Designing a minibinder against a macro domain-containing protein

The target is a macro domain-containing protein, possibly just one domain of it: MIHEHRGNLFELFSTVTDDQNALHIIAHGCNAQGKMGSGFAKELRNRYPMAYDDYKAYEKEMGFLRIGQIAYSAINDNLIIANCITQKMYGNDGAKYVSYDAIDDVFKHLNYFCKVDRDVHVHFPKIGADLGGGNWNVIKEIIDHRLVNAEKHLYILK

The starting binder: MSKLTKKELASMLNLLFAYARAIVAGDKEMIKKTEKMAEKAKKILDKHGIDFEKVLDDIIKELEK

Computed backbone of the complex, before any changes:
């Protein structure tokens, strides 16, 4: 079950549990072009510059970015940013850029990452649905099916 | 996997998932491109006494679900 929250993810994500040992993962959608210039990714980059740096370091280490991959950034012992490569291209013209297969692969990968001996909370916006142009009802069902090793938290502004 | 630091776990998974995905797809070109990544992931696992082949098999099974 995906827990829905109204408000800013960055202000709310730490409040969903009293467990000081819980692992928090912020998952968001990225393109395969090595850019974090728009949408939720831009705000995340501004708040956590290391997430962008690690996304670029991942591109350099792998030699490529490919849909279905995740570039993780360990901000601290309790907070990880998951830069999820969910689309090949990007735009703000209303076209669909997100790949549902990439969403599926990403959440399989993330589910395996969550197999740890700590309570895990995964926090996300409507990943793939805003500038990615995907159908949130489709994406929501994929997330709910694949991500079973963590508590799941959706954040909607307003 | 609790033996790995969060950075080690992240690095190992990024490297090994790329290789495992190529295997599942039967993509010979991508398998070759990702072999060095698999070697780096193996070094991380070996450092902690973790069986590389078992982890690779688990990841392949996860990808095939």
């Amino acid at each position: 079950m995906i827990h829905e929250h109204r408000g800013n993810l960055f202000e709310l994500f730490s409040t969903v549990t009293d467990d000081q040992n819980a692992l928090h993962i912020i998952a968001h959608g990225c393109n395969a072009q090595g850019k974090m210039g728009s949408g939720f990714a831009k705000e995340l980059r501004n708040r956590y510059p290391m997430a962008y740096d690690d996304y670029k370091a991942y591109e350099k280490e792998m030699g490529f970015l490919r849909i279905g991959q995740i570039a993780y950034s360990a901000i601290n012992d309790n907070l990880i940013i998951a830069n999820c490569i969910t689309q090949k291209m990007y735009g703000n013209d209303g076209a669909k850029y997100v790949s549902y297969d990439a969403i599926d692969d990403v959440f399989k990968h993330l589910n395996y990452f969550c197999k740890v001996d700590r309570d895990v909370h995964v926090h996300f916006p409507k990943i793939g649905a805003d500038l990615g142009g995907g159908n949130w009802n489709v994406i929501k069902e994929i997330i709910d099916h694949r991500l079973v090793n963590a508590e799941k938290h959706l954040y909607i502004l307003k | 996997m609790s033996k790995l630091t969060k950075k080690e776990l992240a690095s190992m998974l990024n490297l090994l998932f790329a290789y495992a995905r190529a295997i599942v797809a039967g993509d010979k070109e991508m398998i070759k491109k990702t072999e060095k990544m698999a070697e780096k992931a193996k070094k991380i696992l070996d450092k902690h006494g973790i069986d590389f082949e078992k982890v690779l098999d688990d990841i392949i099974k996860e990808l095939e679900k």

Nothing here is measured in a laboratory; every structure and every change in binding is a computer prediction.

Which word describes binding after we swap the binder's arginine 21 to isoleucine?

Prediction: Similar. On helix 1, Arg21 forms a salt bridge with target Asp105 and a hydrogen bond to the target's Gly68 backbone. Isoleucine can do neither, but a new salt bridge from binder Lys40 to target Glu61 may compensate. The starting design remains the current lead.

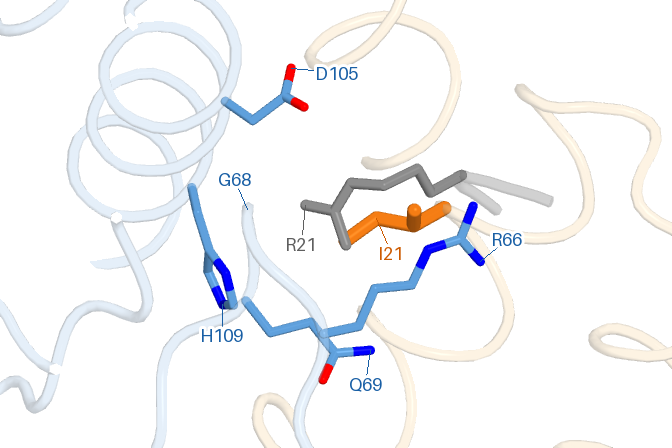
Arginine 21 (gray) to isoleucine (orange), with target residues including Gly68 and Asp105 in blue. The close-ups each come from a single predicted structure, whose polar contacts are dashed; a bond that most other predictions lack is treated as absent in the text.

Does asparagine 14 to tyrosine compromise recognition of the target?

Prediction: Yes, recognition suffers. Asn14, on helix 1, rests against target Tyr58 and hydrogen-bonds to the target's Ile70 backbone. A bulky ring may not fit there, although the mutant cannot be placed reliably. We keep asparagine.

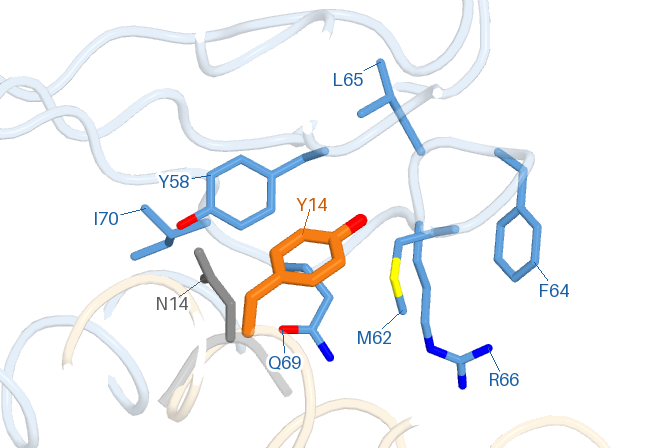
Asparagine 14 to tyrosine, with target Tyr58 and Ile70.

With valine 55 to leucine and leucine 63 to lysine, both on helix 3, would binding stay the same?

Prediction: No, it would decrease. Val55 only grazes target Tyr112, and Leu63 bonds through its backbone to target Lys108. Lacking a trustworthy model of the complex, we cannot explain the loss. Both swaps are dropped.

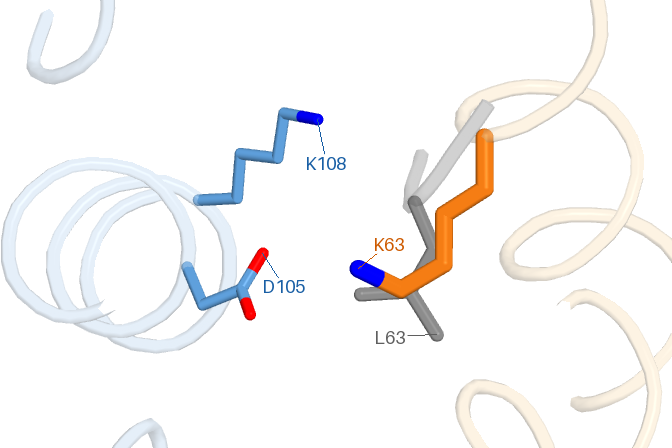
Leucine 63 to lysine, overlaid on the earlier pose, with target Asp105 and Lys108.

What do lysine 7 to arginine, valine 55 to glycine and glutamate 62 to tyrosine do to affinity?

Prediction: They lower it. Arg7, like the lysine, just brushes target Ala74. Tyr62 keeps the glutamate's contacts with target Lys108 and Asn111 and adds hydrogen bonds to the target backbone, while Gly55 makes no lasting contact. Glycine may loosen helix 3 enough to outweigh those gains. None is kept.

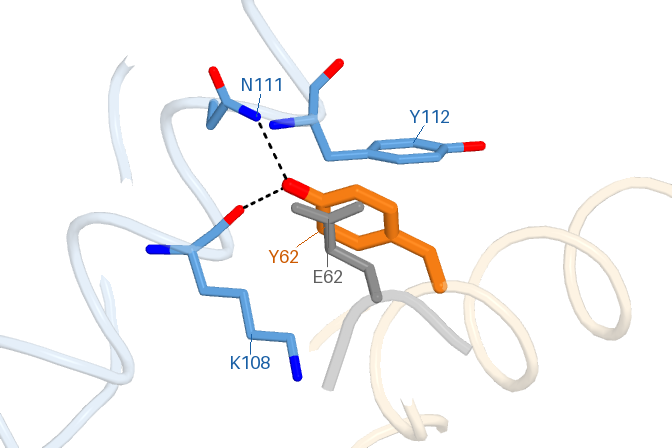
Glutamate 62 to tyrosine, with target Lys108, Asn111 and Tyr112.

How would you sum up binding after leucine 9 to phenylalanine, leucine 13 to lysine and alanine 18 to lysine?

Prediction: Far weaker. Leu9 lies against target Phe113, Leu13 against target Tyr112 and Phe113, and Ala18 near target Met62. Bringing charge to these greasy surfaces may be costly, but the mutant's position is uncertain. The current lead stands.

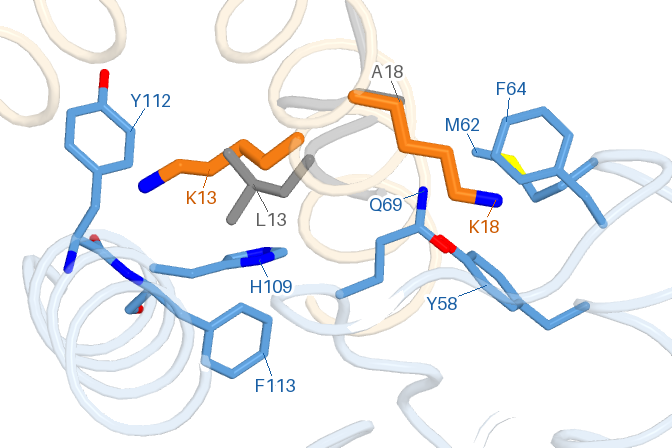
Leucine 13 and alanine 18 to lysine, overlaid on the earlier pose, with target Met62, Tyr112 and Phe113.

Does phenylalanine 17 to histidine compromise recognition?

Prediction: No, it improves greatly. Phe17, on helix 1, leans on target His109 and Tyr112. Histidine gives up the tyrosine but hydrogen-bonds to His109. Meanwhile binder Leu13 reaches target Tyr72, and binder Asn14 moves its hydrogen bond to that residue's backbone. The polar ring, the adjusted fit or both may be responsible. This mutant becomes the current lead.

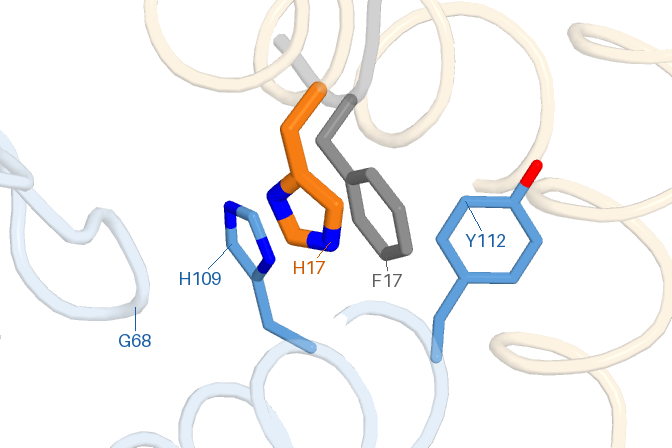
Phenylalanine 17 to histidine, with target His109 and Tyr112.

If lysine 33 to glutamine were the only difference, would binding stay the same?

Prediction: No, it would fall sharply. Lys33, on helix 2, has no consistent partner, and Gln33 merely skims target Phe64. The contacts do not explain the drop. Lysine stays.

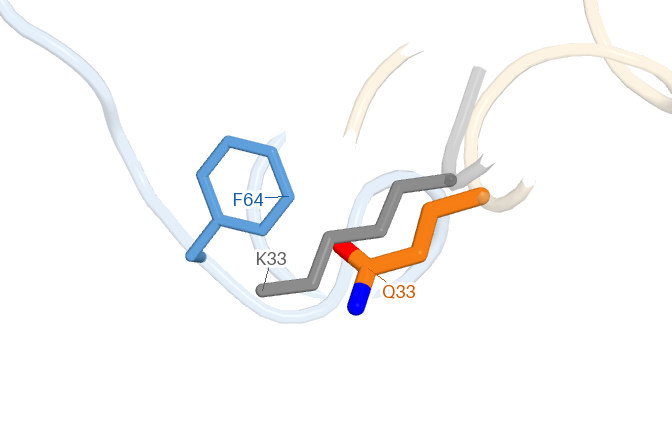
Lysine 33 to glutamine, with target Phe64.

What does isoleucine 59 to phenylalanine do to affinity?

Prediction: It lowers it greatly. Ile59 sits against target Tyr112. The ring also reaches target His109, but binder Asp58 and Glu62 lose their packing with target Tyr112 and Lys108, respectively. Perhaps the extra bulk displaces helix 3. We keep isoleucine.

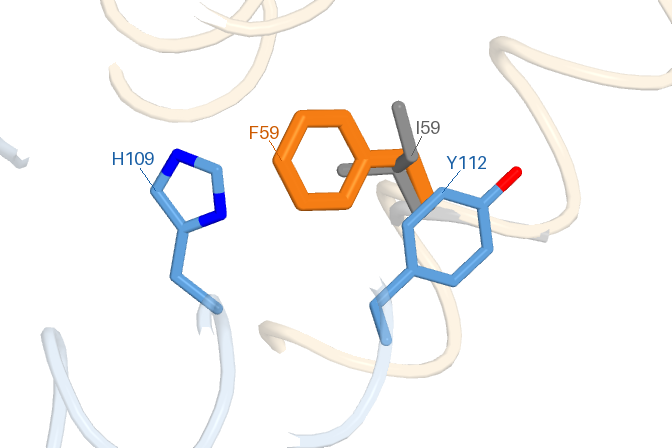
Isoleucine 59 to phenylalanine, with target His109 and Tyr112.

In brief, what follows for binding from leucine 9 to phenylalanine and leucine 15 to phenylalanine?

Prediction: A steep decline. The positions keep their respective target partners, Phe113 and Glu61, but binder His17 loses its hydrogen bond to target His109. Larger side chains may nudge helix 1 out of place. Both leucines stay.

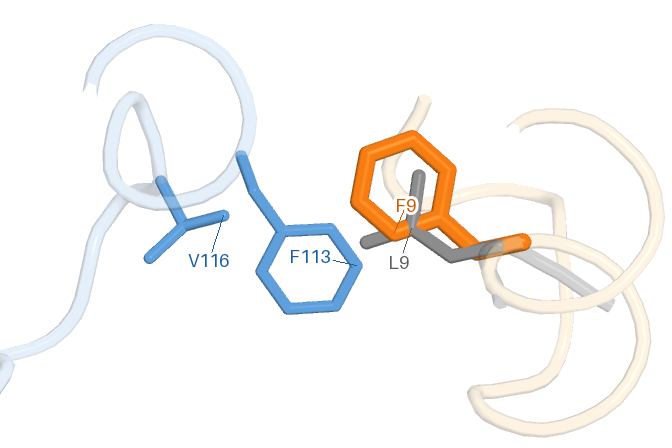
Leucine 9 to phenylalanine, with target Phe113 and Val116.

Do asparagine 14 to tyrosine, aspartate 58 to phenylalanine and leucine 63 to phenylalanine compromise recognition?

Prediction: Yes, severely. In the current lead, Asn14 bonds to the target's Tyr72 backbone, Asp58 meets target Tyr112, and the Leu63 backbone bonds to target Lys108. The mutant finds no convincing placement and is discarded. Its Tyr14 is a suspect, having already hurt alone.

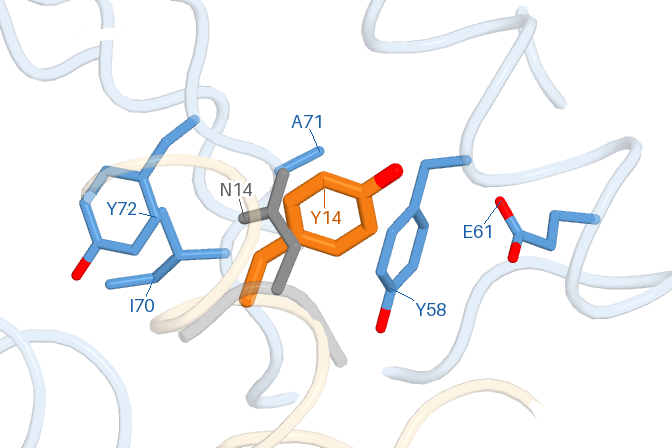
Asparagine 14 to tyrosine, with target Tyr58, Ala71 and Tyr72.

Would binding hold steady with asparagine 14 to lysine, histidine 17 to phenylalanine and arginine 21 to lysine?

Prediction: No, it would drop greatly. Lys14 pairs with target Glu61, Lys21 keeps the salt bridge to target Asp105, and Phe17 regains target Tyr112. Yet each position loses its former hydrogen bonding, which charge pairing may not replace. The current lead is unchanged.

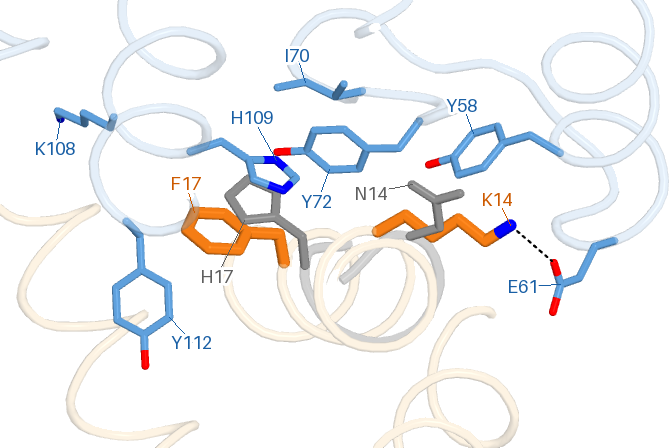
Asparagine 14 to lysine and histidine 17 to phenylalanine, with target Glu61, His109 and Tyr112.

What happens to affinity with histidine 17 to tyrosine and aspartate 58 to lysine?

Prediction: It falls steeply. Tyr17 touches target His109 without histidine's hydrogen bond, and Lys58 stays on target Tyr112 with the aspartate's charge reversed. Either could matter, and neither is kept.

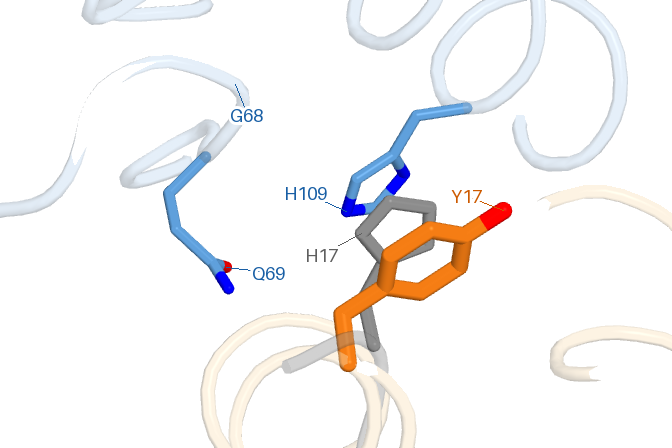
Histidine 17 to tyrosine, with target Gly68, Gln69 and His109.

How would you describe binding after alanine 10 to tyrosine, histidine 17 to serine and glutamate 62 to isoleucine?

Prediction: Much weaker. Little Ala10 nestles against target Tyr72, where a ring may clash. Serine may fall short of target His109, and isoleucine cannot copy glutamate's polar bonds to target Asn111 and Lys115. With no dependable structure, these remain guesses. We discard the mutant.

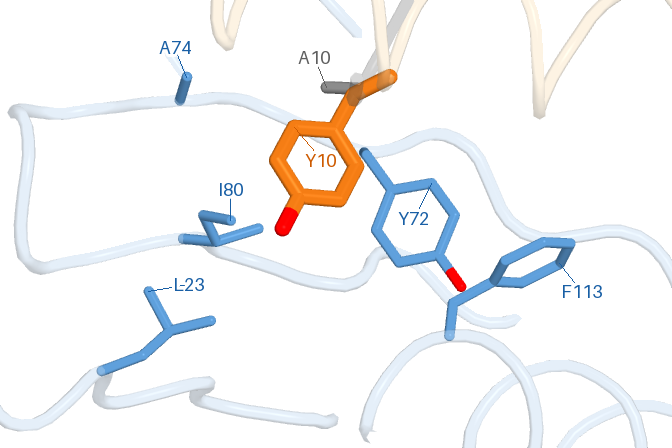
Alanine 10 to tyrosine, with target Tyr72, Ile80 and Phe113.

Do lysine 6 to methionine, histidine 17 to phenylalanine and alanine 18 to proline compromise recognition?

Prediction: No, it improves. Lys6, early in helix 1, sits near the target's similarly charged Arg118. Met6 keeps target Leu23 and Asp77, adds target Ile80 and plausibly relieves repulsion. Pro18 presses on target Met62, which alanine hardly reaches. Phe17 trades the hydrogen bond to target His109 for contact with target Tyr112, so that bond appears dispensable here. Credit cannot be divided, and all three swaps enter the current lead.

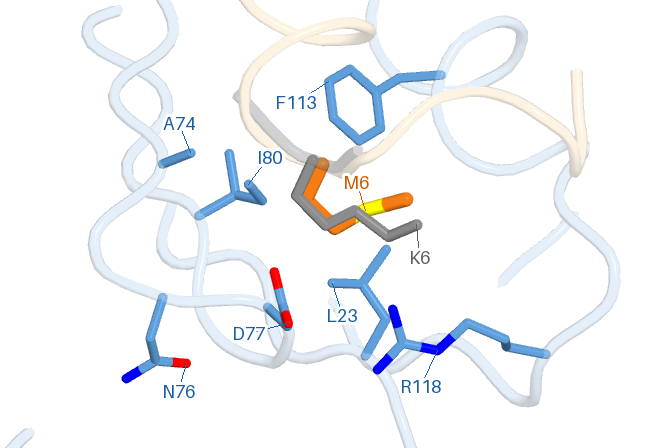
Lysine 6 to methionine, with target Leu23, Ile80 and Arg118.

With asparagine 14 to phenylalanine and glutamate 62 to glutamine, would binding stay the same?

Prediction: No, it would decrease greatly. Phe14 lies against target Tyr58, Glu61 and Met62 but forfeits the bond to the target's Tyr72 backbone. Gln62 all but lets go of target Lys108 and Asn111. Lost hydrogen bonding is a plausible cause, and both swaps are dropped.

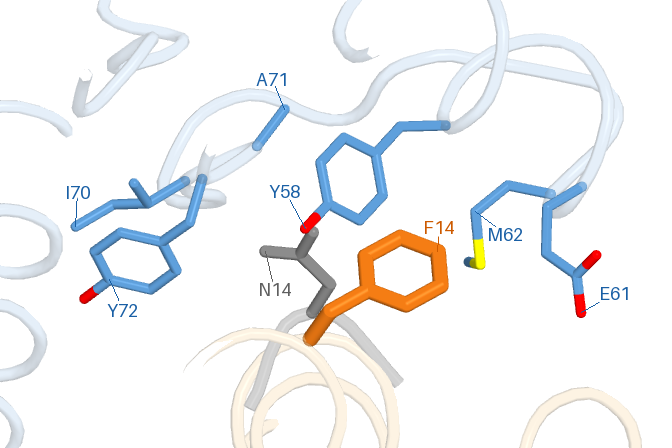
Asparagine 14 to phenylalanine, with target Tyr58, Glu61, Met62 and Tyr72.

What do leucine 13 to tryptophan, arginine 21 to asparagine and isoleucine 59 to leucine do to affinity?

Prediction: They leave it about the same. Trp13 keeps target Tyr72, Tyr112 and Phe113, and Leu59 keeps target Tyr112. Asn21 exchanges arginine's contacts for a hydrogen bond to target His109. Gains and losses may cancel, and the current lead stays.

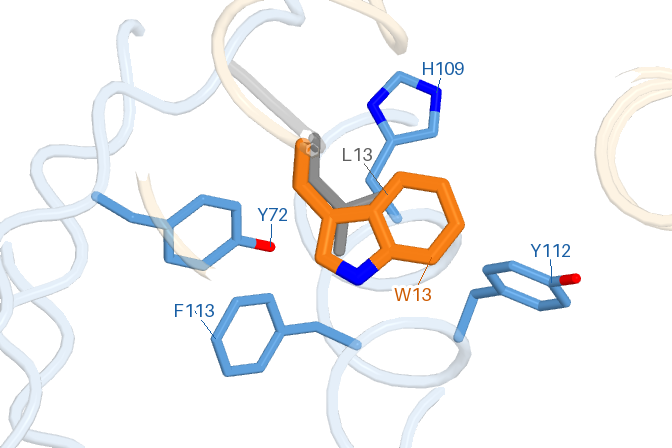
Leucine 13 to tryptophan, with target Tyr72, Tyr112 and Phe113.

Which word describes binding after leucine 13 to asparagine and arginine 21 to glutamine?

Prediction: Improved. Asn13 releases target Tyr112 but retains target Tyr72 and Phe113. Gln21 gives up the salt bridge to target Asp105 and bonds to the target backbone at Gly68 instead of Ile67. Elsewhere, binder Asp27 gains a salt bridge to target Arg66, while binder Ala10 and Thr34 meet target Tyr72 and Met62, respectively. The smaller side chains may let the binder settle closer, though neither swap is tested alone. Both are kept.

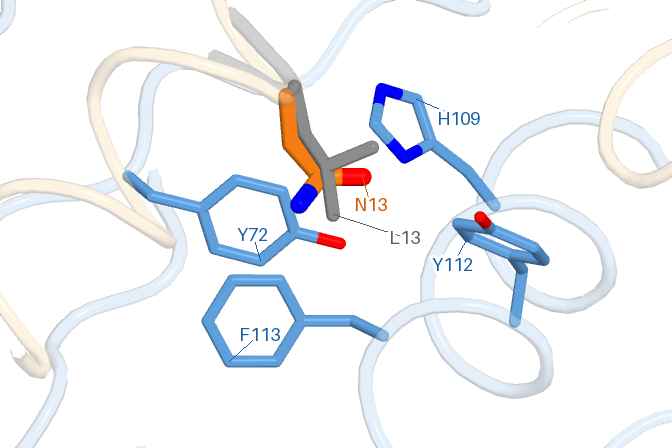
Leucine 13 to asparagine, with target Tyr72, Tyr112 and Phe113.

This mutant is the best overall, predicted to bind far better than the start through a confidently modelled interface. It differs from the start at Met6, Asn13, Pro18 and Gln21: MSKLTMKELASMNNLLFPYAQAIVAGDKEMIKKTEKMAEKAKKILDKHGIDFEKVLDDIIKELEK

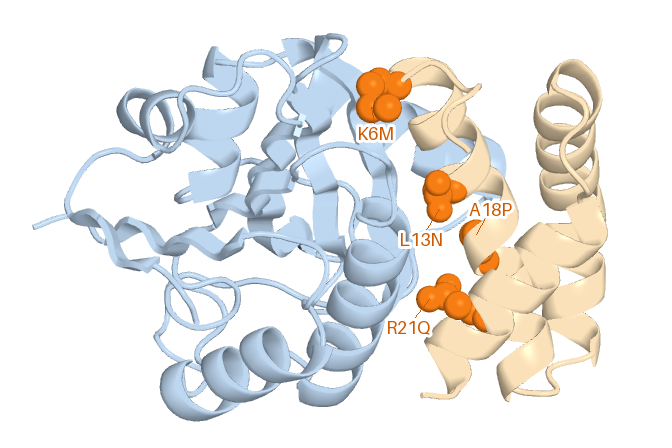
The final complex, with the target pale blue, the binder pale orange and side chains that differ from the start as orange spheres.

So what does this target want? The predictions favor an interface carried by binder helix 1: uncharged methionine at 6 beside target Leu23 and Ile80, leucine at 9 on target Phe113, and small alanine at 10 on target Tyr72. They favor asparagine at 14 and glutamine at 21, whose amides bond to the target backbone. Position 17 suits histidine or phenylalanine against target His109, depending on the accompanying swaps, and position 18 accepts proline against target Met62. Position 13 tolerates neutral side chains of quite different sizes.

In support, binder Asp27 and Lys40 pair with target Arg66 and Glu61, and the helix 2 methionines cover target Met62 and Phe64. On helix 3, Ile59 and Glu62 hold target Tyr112 and Asn111.

The predictions discourage replacing binder Asn14, putting glutamine at 33 or putting phenylalanine at 59. Less certainly, because those swaps come in groups, they also discourage aromatic rings at 9, 10 and 15, lysine at 13 and 18, and glycine at 55.